Side-chain edits in a minibinder designed against a BrnT family toxin

The target was a bacterial toxin of the BrnT family. Its site combined nonpolar residues, including Phe30, Pro33, Phe34 and Ile73, with an acidic patch formed by Glu48, Asp50 and Glu68.

Target sequence: MNPNFEWDEEKAETNLKQHKVSFDEGATVFSDPFSITIPDPDHSTDEERDLDIGTSDKGRILVVSYTERGTNIRIISCRKAEPTERRRYEEGNDQDDTDDRG

The starting binder was a helical protein of 81 residues that met the site mainly through its third helix.

Starting sequence: HLSDDEIRERNRRRLQRMLEDPAGPLARYRAEKGAKLPMELIMLVVRLKRLMARDKPEDFDEIRELFVKIDELMAKIRAAQ

A model of the two together, with the target as the first chain:
């Protein structure tokens, strides 16, 4: 675990059982310089949440829900990317000399 | 004097150059799969990406400052090696 990441341990256990992804693996997504960040519009707390889509240290494309807490990143949930999310990550990193894509 | 749209495009291109330049500061970390970025750099890049994704003109000054801080940090890392 990187010392600037934090999470609720019970949530991490539930997430591992449900999604088969540890929060430790989820934290490695932040070391992917090609990860993309999407604002999470579903705010159920006082803190703004974002989603990062990126490649973990195991080579899987994950979606990590998180917020910034001072100098820490608090991981809220983590799961494998769905096919459309994977495509968004792959296309975001394959820019763009066609006028027809949009 | 740049319009908001011109500033957005400049910021987008600067981020793209930072991430994609094989001679740039991140190429070493990309080439060494599993290499750890220093946490201070991670936090700056996380903040930069959040602000750019939200794409609000009121954040343009902070975005500019983040790019400067990232460049300075990367220069310090190179000097220490």
């Amino acid at each position: 675990m990187n010392p600037n990441f934090e999470w609720d341990e019970e949530k991490a256990e539930t997430n591992l059982k449900q999604h088969k992804v540890s929060f430790d693996e989820g934290a490695t997504v932040f070391s992917d310089p090609f990860s993309i960040t999407i604002p999470d519009p579903d705010h159920s707390t006082d803190e703004e949440r974002d989603l990062d889509i990126g490649t973990s240290d195991k080579g899987r494309i994950l979606v990590v829900s998180y917020t910034e807490r001072g100098t820490n990143i608090r991981i809220i949930s983590c799961r494998k990317a769905e096919p459309t999310e994977r495509r968004r990550y792959e296309e975001g990193n394959d820019q763009d000399d066609t006028d027809d894509r949009g | 004097h740049l319009s908001d749209d011109e500033i957005r495009e400049r910021n987008r291109r600067r981020l793209q150059r930072m991430l994609e330049d094989p001679a740039g500061p991140l190429a070493r970390y990309r080439a060494e799969k599993g290499a750890k970025l220093p946490m201070e750099l991670i936090m700056l890049v996380v903040r930069l990406k959040r602000l750019m994704a939200r794409d609000k003109p009121e954040d343009f000054d902070e975005i500019r400052e983040l790019f400067v801080k990232i460049d300075e940090l990367m220069a310090k890392i190179r000097a220490a090696q």

All structures and changes in binding described here were computed, not measured. Each design was made from, and compared with, the best design up to that point, called the reference.

Design 1 carried R47Y/R54G in helix 3. Binder Arg47 had formed a salt bridge with target Glu68, and binder Arg54 had bridged to target Glu48 and Asp50. Per the model, these edits probably impaired recognition of the target. No reliable complex emerged. Removing two positive charges from the acidic patch was the likely cause, though their contributions could not be separated.

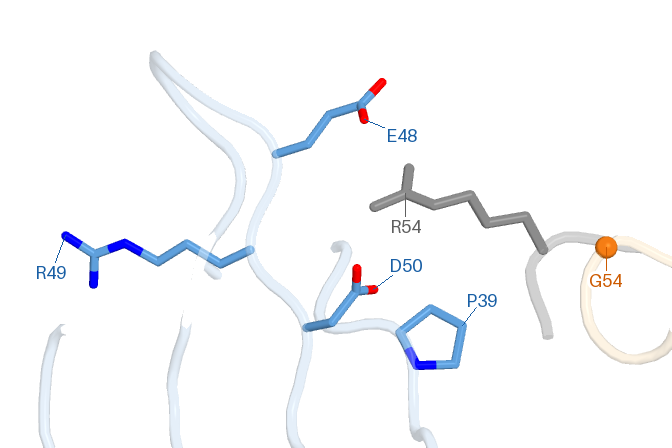
R54G near target Glu48 and Asp50, with the old side chain gray, the new one orange and target residues blue. The close-ups each come from a single predicted structure, whose polar contacts are dashed; the discussion ignores those that don't recur across predictions.

Design 2 introduced V46A in helix 3, where the valine had only grazed target Phe30 and Ile73. Predicted binding dropped sharply, and the binder could not be placed with confidence. Despite its light contacts, valine may have filled a nonpolar space that alanine was too small to occupy.

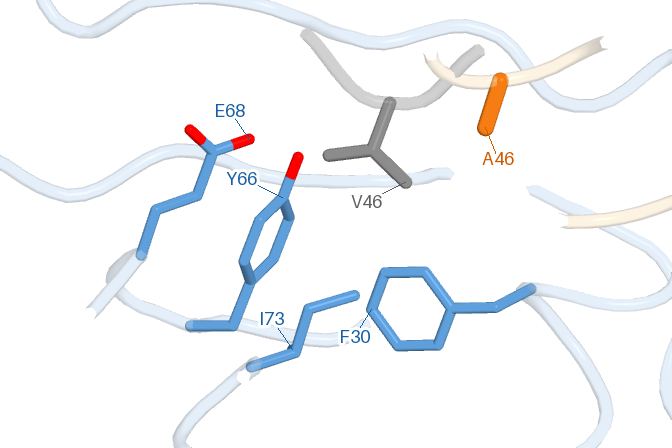
V46A with target Phe30, Tyr66, Glu68 and Ile73.

Design 3 combined L37N, at a loop leucine without persistent target contact, with R47K, at the partner of target Glu68. The prediction was for much weaker binding, and the docking was uncertain. Lysine kept the charge but lacked arginine's broad hydrogen-bonding group, while asparagine made the loop more polar. Either could have been responsible.

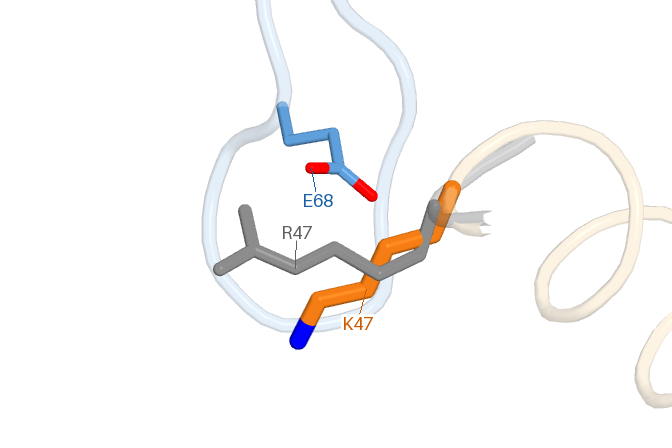
R47K, overlaid on the reference pose, with target Glu68.

Design 4 carried K49I/R50E in helix 3. Binder Lys49 had hydrogen-bonded to the target backbone at Pro33 and Ser35. Binder Arg50 had packed against target Asp50, Tyr66 and Glu68, forming salt bridges with both acids. Computed affinity showed a large decline from the reference, with no dependable pose. Isoleucine could not supply those hydrogen bonds, and glutamate would face like charges, so both edits plausibly contributed.

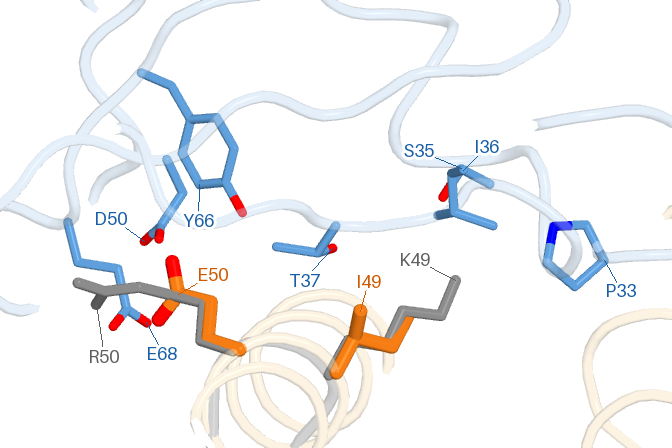
K49I/R50E, overlaid on the reference pose, with target Pro33, Ser35, Asp50, Tyr66 and Glu68.

Design 5 made the single edit L37Y at the loop leucine, which had no lasting contact with the target. Its predicted binding was judged equivalent to that of the reference. The tyrosine rested against target Ser31, suggesting that there was room for a ring but little to gain from it. The edit was not retained.

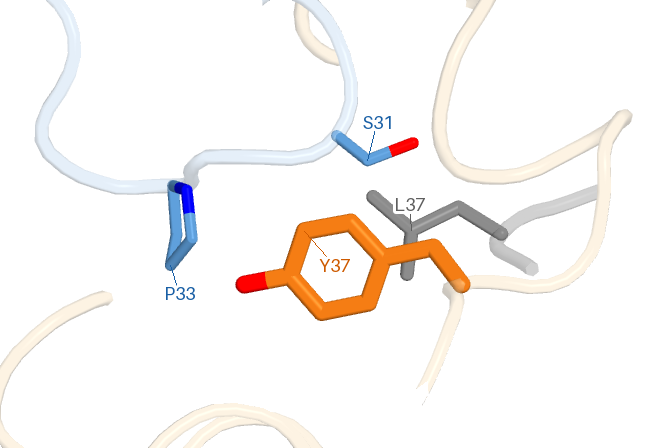
L37Y with target Ser31 and Pro33.

Design 6 applied R47A alone, at the arginine that paired with target Glu68. The modelled result was poorer binding, without a well-defined complex. This isolated position 47 and supported a role for its salt bridge, consistent with designs 1 and 3.

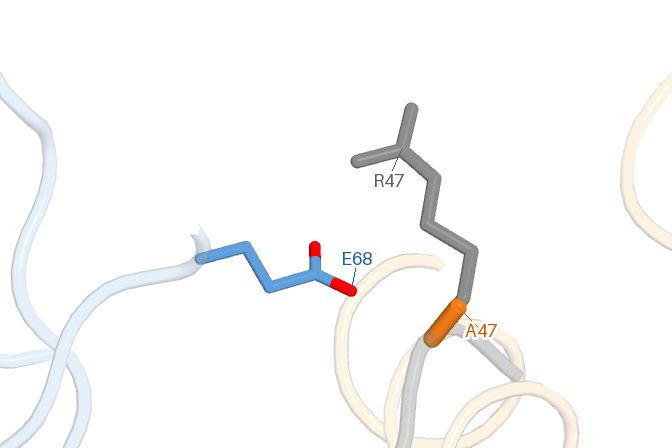
R47A, overlaid on the reference pose, with target Glu68.

Design 7 introduced Q16R in helix 1, where the glutamine had just brushed target Gln95. According to the model, this probably enhanced recognition. The arginine packed against target Phe34, Asn93 and Asp96, with a hydrogen bond to Asn93 and a salt bridge to Asp96. The pose shifted: binder Glu20 replaced Leu19 and Arg30 against target Phe34, and binder Val46 settled onto target Ile73. A long, positive side chain apparently suited this edge of the site, although the repositioning may also have helped. This design became the reference.

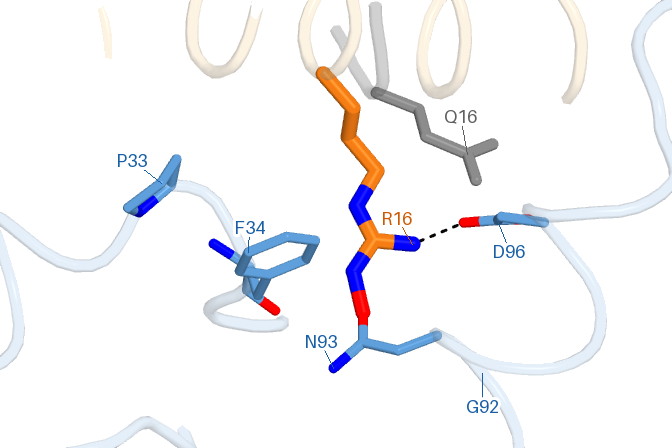
Q16R, with the earlier binder overlaid on the new pose, near target Phe34, Asn93 and Asp96.

Design 8 tried R16V at the same arginine, which reached target Phe34, Asn93 and Asp96. Binding fell in the model. Valine held no regular target contact, and the pose moved again, returning binder Leu19 and Arg30 to target Phe34. A short, uncharged side chain presumably could neither span the gap nor replace the polar contacts.

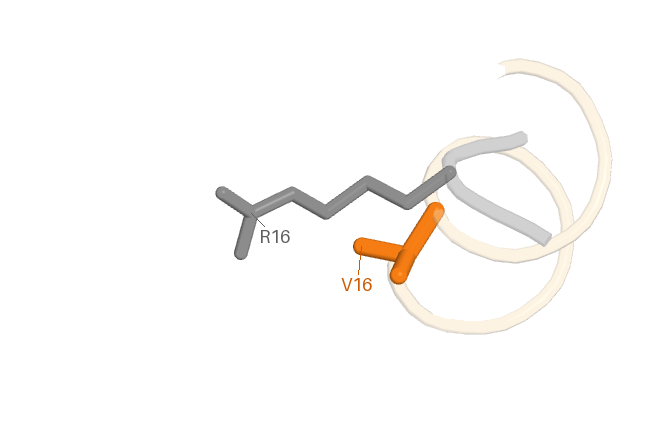
R16V, with the earlier binder overlaid on the new pose and no target residue close enough to show.

Design 9 carried V45P, at a helix 3 valine with no sustained target contact. The prediction was a steep fall in binding, and no trustworthy pose was found. Proline lacks the backbone hydrogen needed within a helix, so it probably distorted the segment carrying the main interface residues.

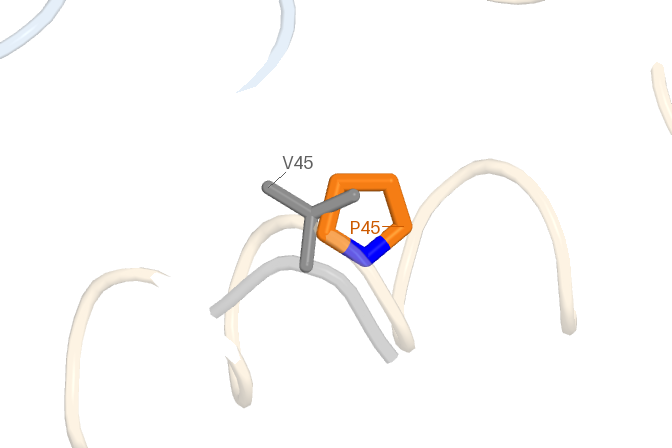
V45P, overlaid on the reference pose, with no target residue close enough to show.

Design 10 combined E9D/R13K in helix 1. Binder Glu9 had lain near the like-charged target Asp96, and binder Arg13 had formed a salt bridge with target Asp99. Computed affinity showed no real departure from the reference. Asp9 made no stable contact, Lys13 only skimmed target Asp96 and Asp97, and binder Arg16 lost its bridge to Asp96. These peripheral charge pairs may have mattered little, or reduced repulsion may have offset their loss. Neither edit was kept.

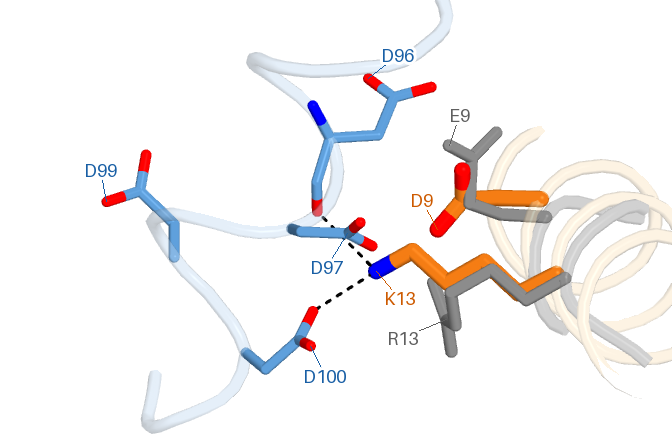
E9D/R13K with target Asp96, Asp97, Asp99 and Asp100.

Design 11 introduced A53Q in helix 3, where the alanine had sat against target Thr37 and Pro39. Its predicted binding was judged far worse. The glutamine hydrogen-bonded to target Thr37, Asp50 and Tyr66, but the binder adopted a different pose. The original fit probably required a small residue here, and the new hydrogen bonds did not compensate.

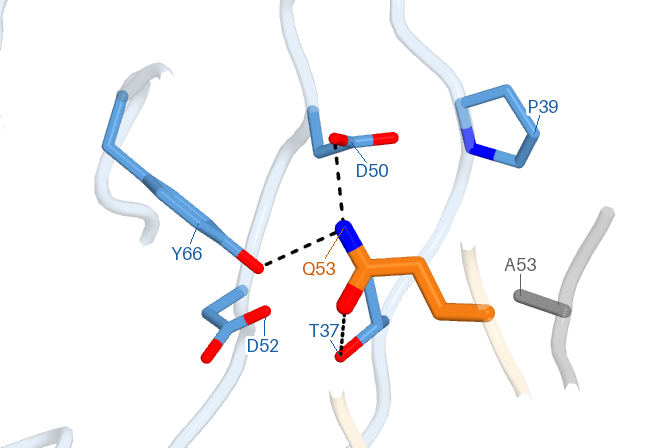
A53Q with target Thr37, Pro39, Asp50 and Tyr66.

Design 12 carried K36N/R54N. Binder Lys36, in a loop, had lightly touched target Ser31. Binder Arg54 had formed salt bridges with target Glu48 and Asp50 and a hydrogen bond to the backbone of target Arg49. The net prediction was much poorer binding, with the complex left unresolved. Loss of Arg54 was the likelier cause, given its richer contacts, but it was not tested alone.

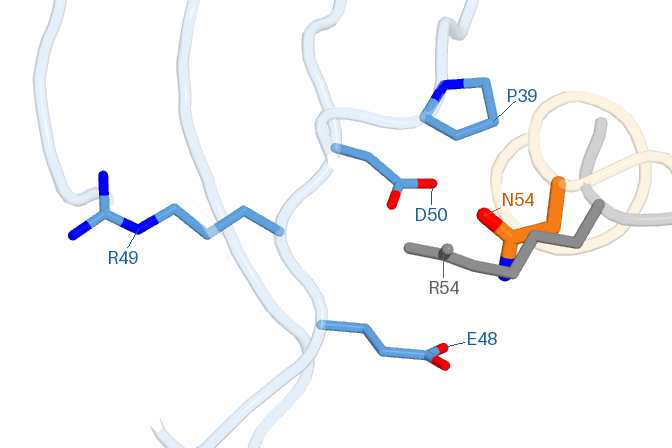
R54N, overlaid on the reference pose, with target Glu48, Arg49 and Asp50.

Design 13 combined M43H/D59Y. Binder Met43, in helix 3, had packed against target Asn4, Thr71, Asn72 and Ile73, while binder Asp59, in helix 4, had no consistent target contact. Per the model, the pair probably improved recognition. His43 packed only against target Thr71, and Tyr59 stayed off the interface. The pose shifted, with binder Leu19 and Arg30 replacing Arg16 on target Phe34. These contacts did not explain the gain, and neither edit could be credited alone. Both passed into the new reference.

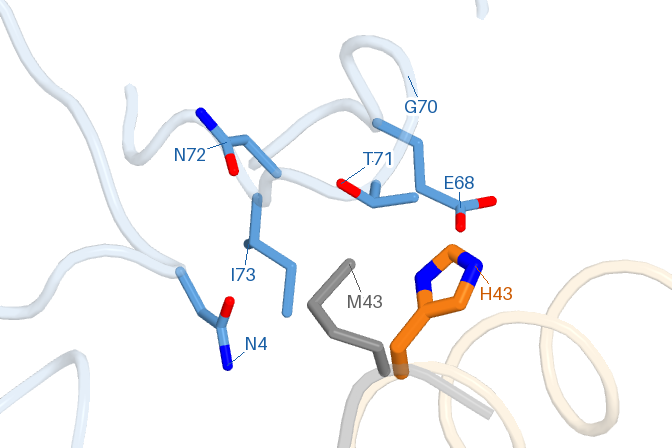
M43H with target Asn4, Thr71, Asn72 and Ile73.

Design 14 tried K49Q in helix 3. The lysine had hydrogen-bonded to the target backbone at Pro33 and Ser35, and also to the Ser35 side chain. Modelled binding dropped markedly. Glutamine kept only the bond to Pro33, and as the pose shifted, binder Leu37 and Met39 left target Ser31 and Asn4, respectively. Lysine's longer reach and charged amino group probably allowed it to engage several oxygens at once.

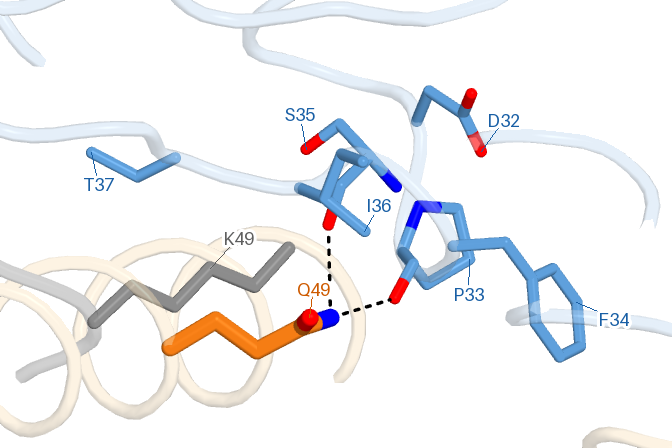
K49Q with target Pro33, Phe34 and Ser35.

Design 15 introduced K36G at the loop lysine that marginally contacted target Ser31. Predicted binding was essentially flat. Glycine remained just within reach of Ser31, while other contacts were exchanged: binder Arg12 gained a salt bridge to target Asp96, and binder Leu19 and Arg30 left target Phe34. Lys36 thus appeared dispensable, pointing further toward Arg54 in design 12. The reference was unchanged.

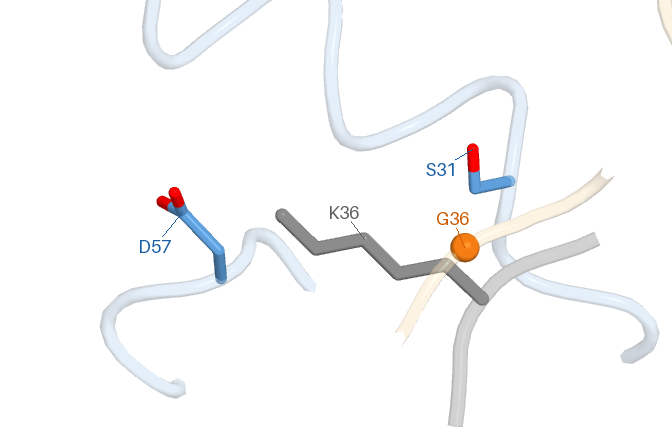
K36G with target Ser31 and Asp57.

Design 16 carried R16N/R47L. In the current reference, binder Arg16 only grazed target Gln95, while binder Arg47 still paired with target Glu68. Computed affinity declined greatly, and no credible pose was obtained. Replacing either arginine alone had already been unfavorable in the predictions, so both edits may have contributed.

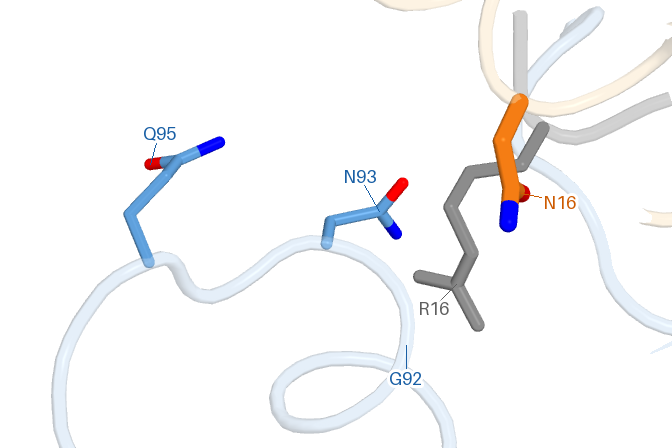
R16N with target Gly92, Asn93 and Gln95.

Design 17 combined R28K, at a helix 2 arginine with no regular target contact, with H43M, which reverted the histidine lying against target Thr71. The model judged its binding comparable to that of the reference. Lys28 stayed off the interface, and Met43 packed against target Thr71, Asn72 and Ile73. Position 43 seemed to accept either residue, casting doubt on histidine as the source of the gain in design 13. The edits were not adopted.

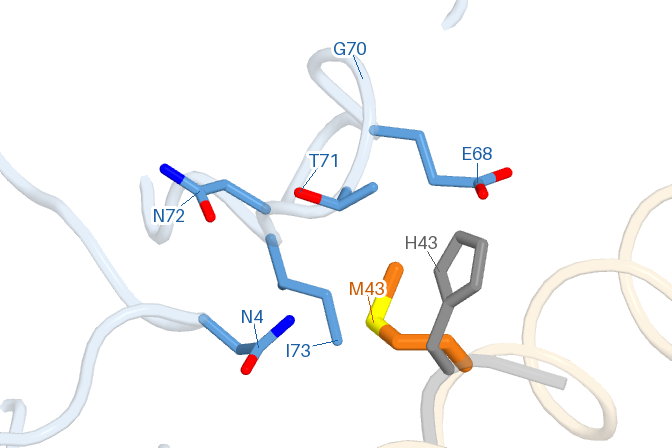
H43M with target Thr71, Asn72 and Ile73.

Design 18 carried L26P/I42F. Binder Leu26, in helix 2, had made slight contact with target Pro33, and binder Ile42, in helix 3, had packed against target Phe30 and Ser31. The computed result was substantially poorer binding. Pro26 lay against target Pro33 and Phe42 against target Phe5 and Phe30, while binder Leu37 lost target Ser31. Proline may have disturbed helix 2, or the ring may have crowded the interface, but the effects were not separated.

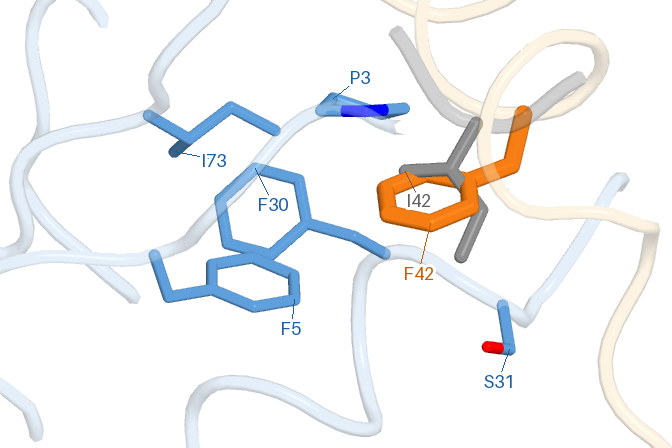
I42F with target Phe5, Phe30, Ser31 and Ile73.

Design 19 introduced E20K in helix 1, where the glutamate had sat at the fringe of target Phe34. In the model, this probably strengthened recognition. The lysine packed against Phe34 and hydrogen-bonded to target Asn93, while binder Leu19 left Phe34 and binder Arg30 moved to target Pro33. Lysine's hydrocarbon stem likely suited the ring, and its positive charge may have suited the acidic stretch beyond Asn93. This design became the reference.

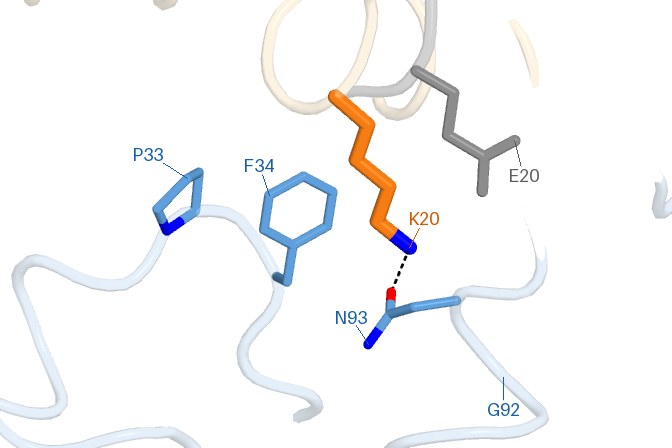
E20K with target Pro33, Phe34 and Asn93.

Design 19 was the best overall, carrying Q16R/E20K/M43H/D59Y relative to the start. Its predicted binding was far better than that of the starting design, and its interface was modelled with confidence.

Final sequence: HLSDDEIRERNRRRLRRMLKDPAGPLARYRAEKGAKLPMELIHLVVRLKRLMARDKPEYFDEIRELFVKIDELMAKIRAAQ

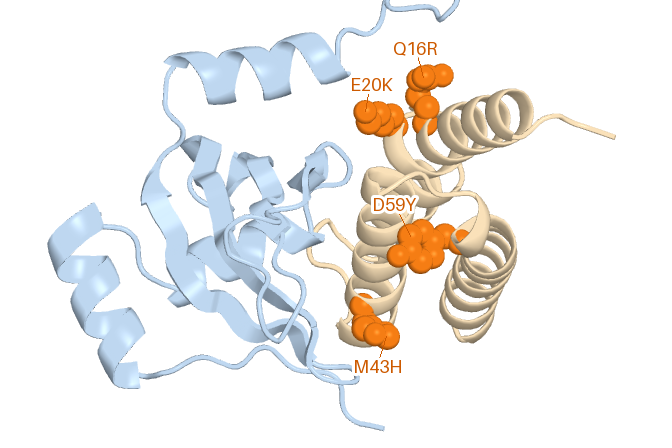
The final complex, with the target pale blue, the binder pale orange and side chains that differ from the start as orange spheres.

The predictions favored an interface anchored by binder helix 3. Arginines at 47, 50 and 54 met the target's acidic Glu48, Asp50 and Glu68, with the most direct evidence at 47. Position 49 needed lysine for hydrogen bonds to target Pro33 and Ser35, and position 53 needed a small residue against target Thr37 and Pro39. Binder Val46 supplied nonpolar bulk against target Phe30 and Ile73, alongside binder Met39 and Ile42 near target Phe5. In helix 1, long positive side chains were favored at 16 and 20, with Lys20 finally holding target Phe34 and Asn93. Binder positions 36, 37 and 43 tolerated some substitution.

The predictions disfavored removing or reversing positive charge opposite the acidic patch, shortening the side chains at binder positions 16, 46 or 49, enlarging Ala53, and placing proline within a helix. Additional contacts were not enough when they came at the expense of the overall fit.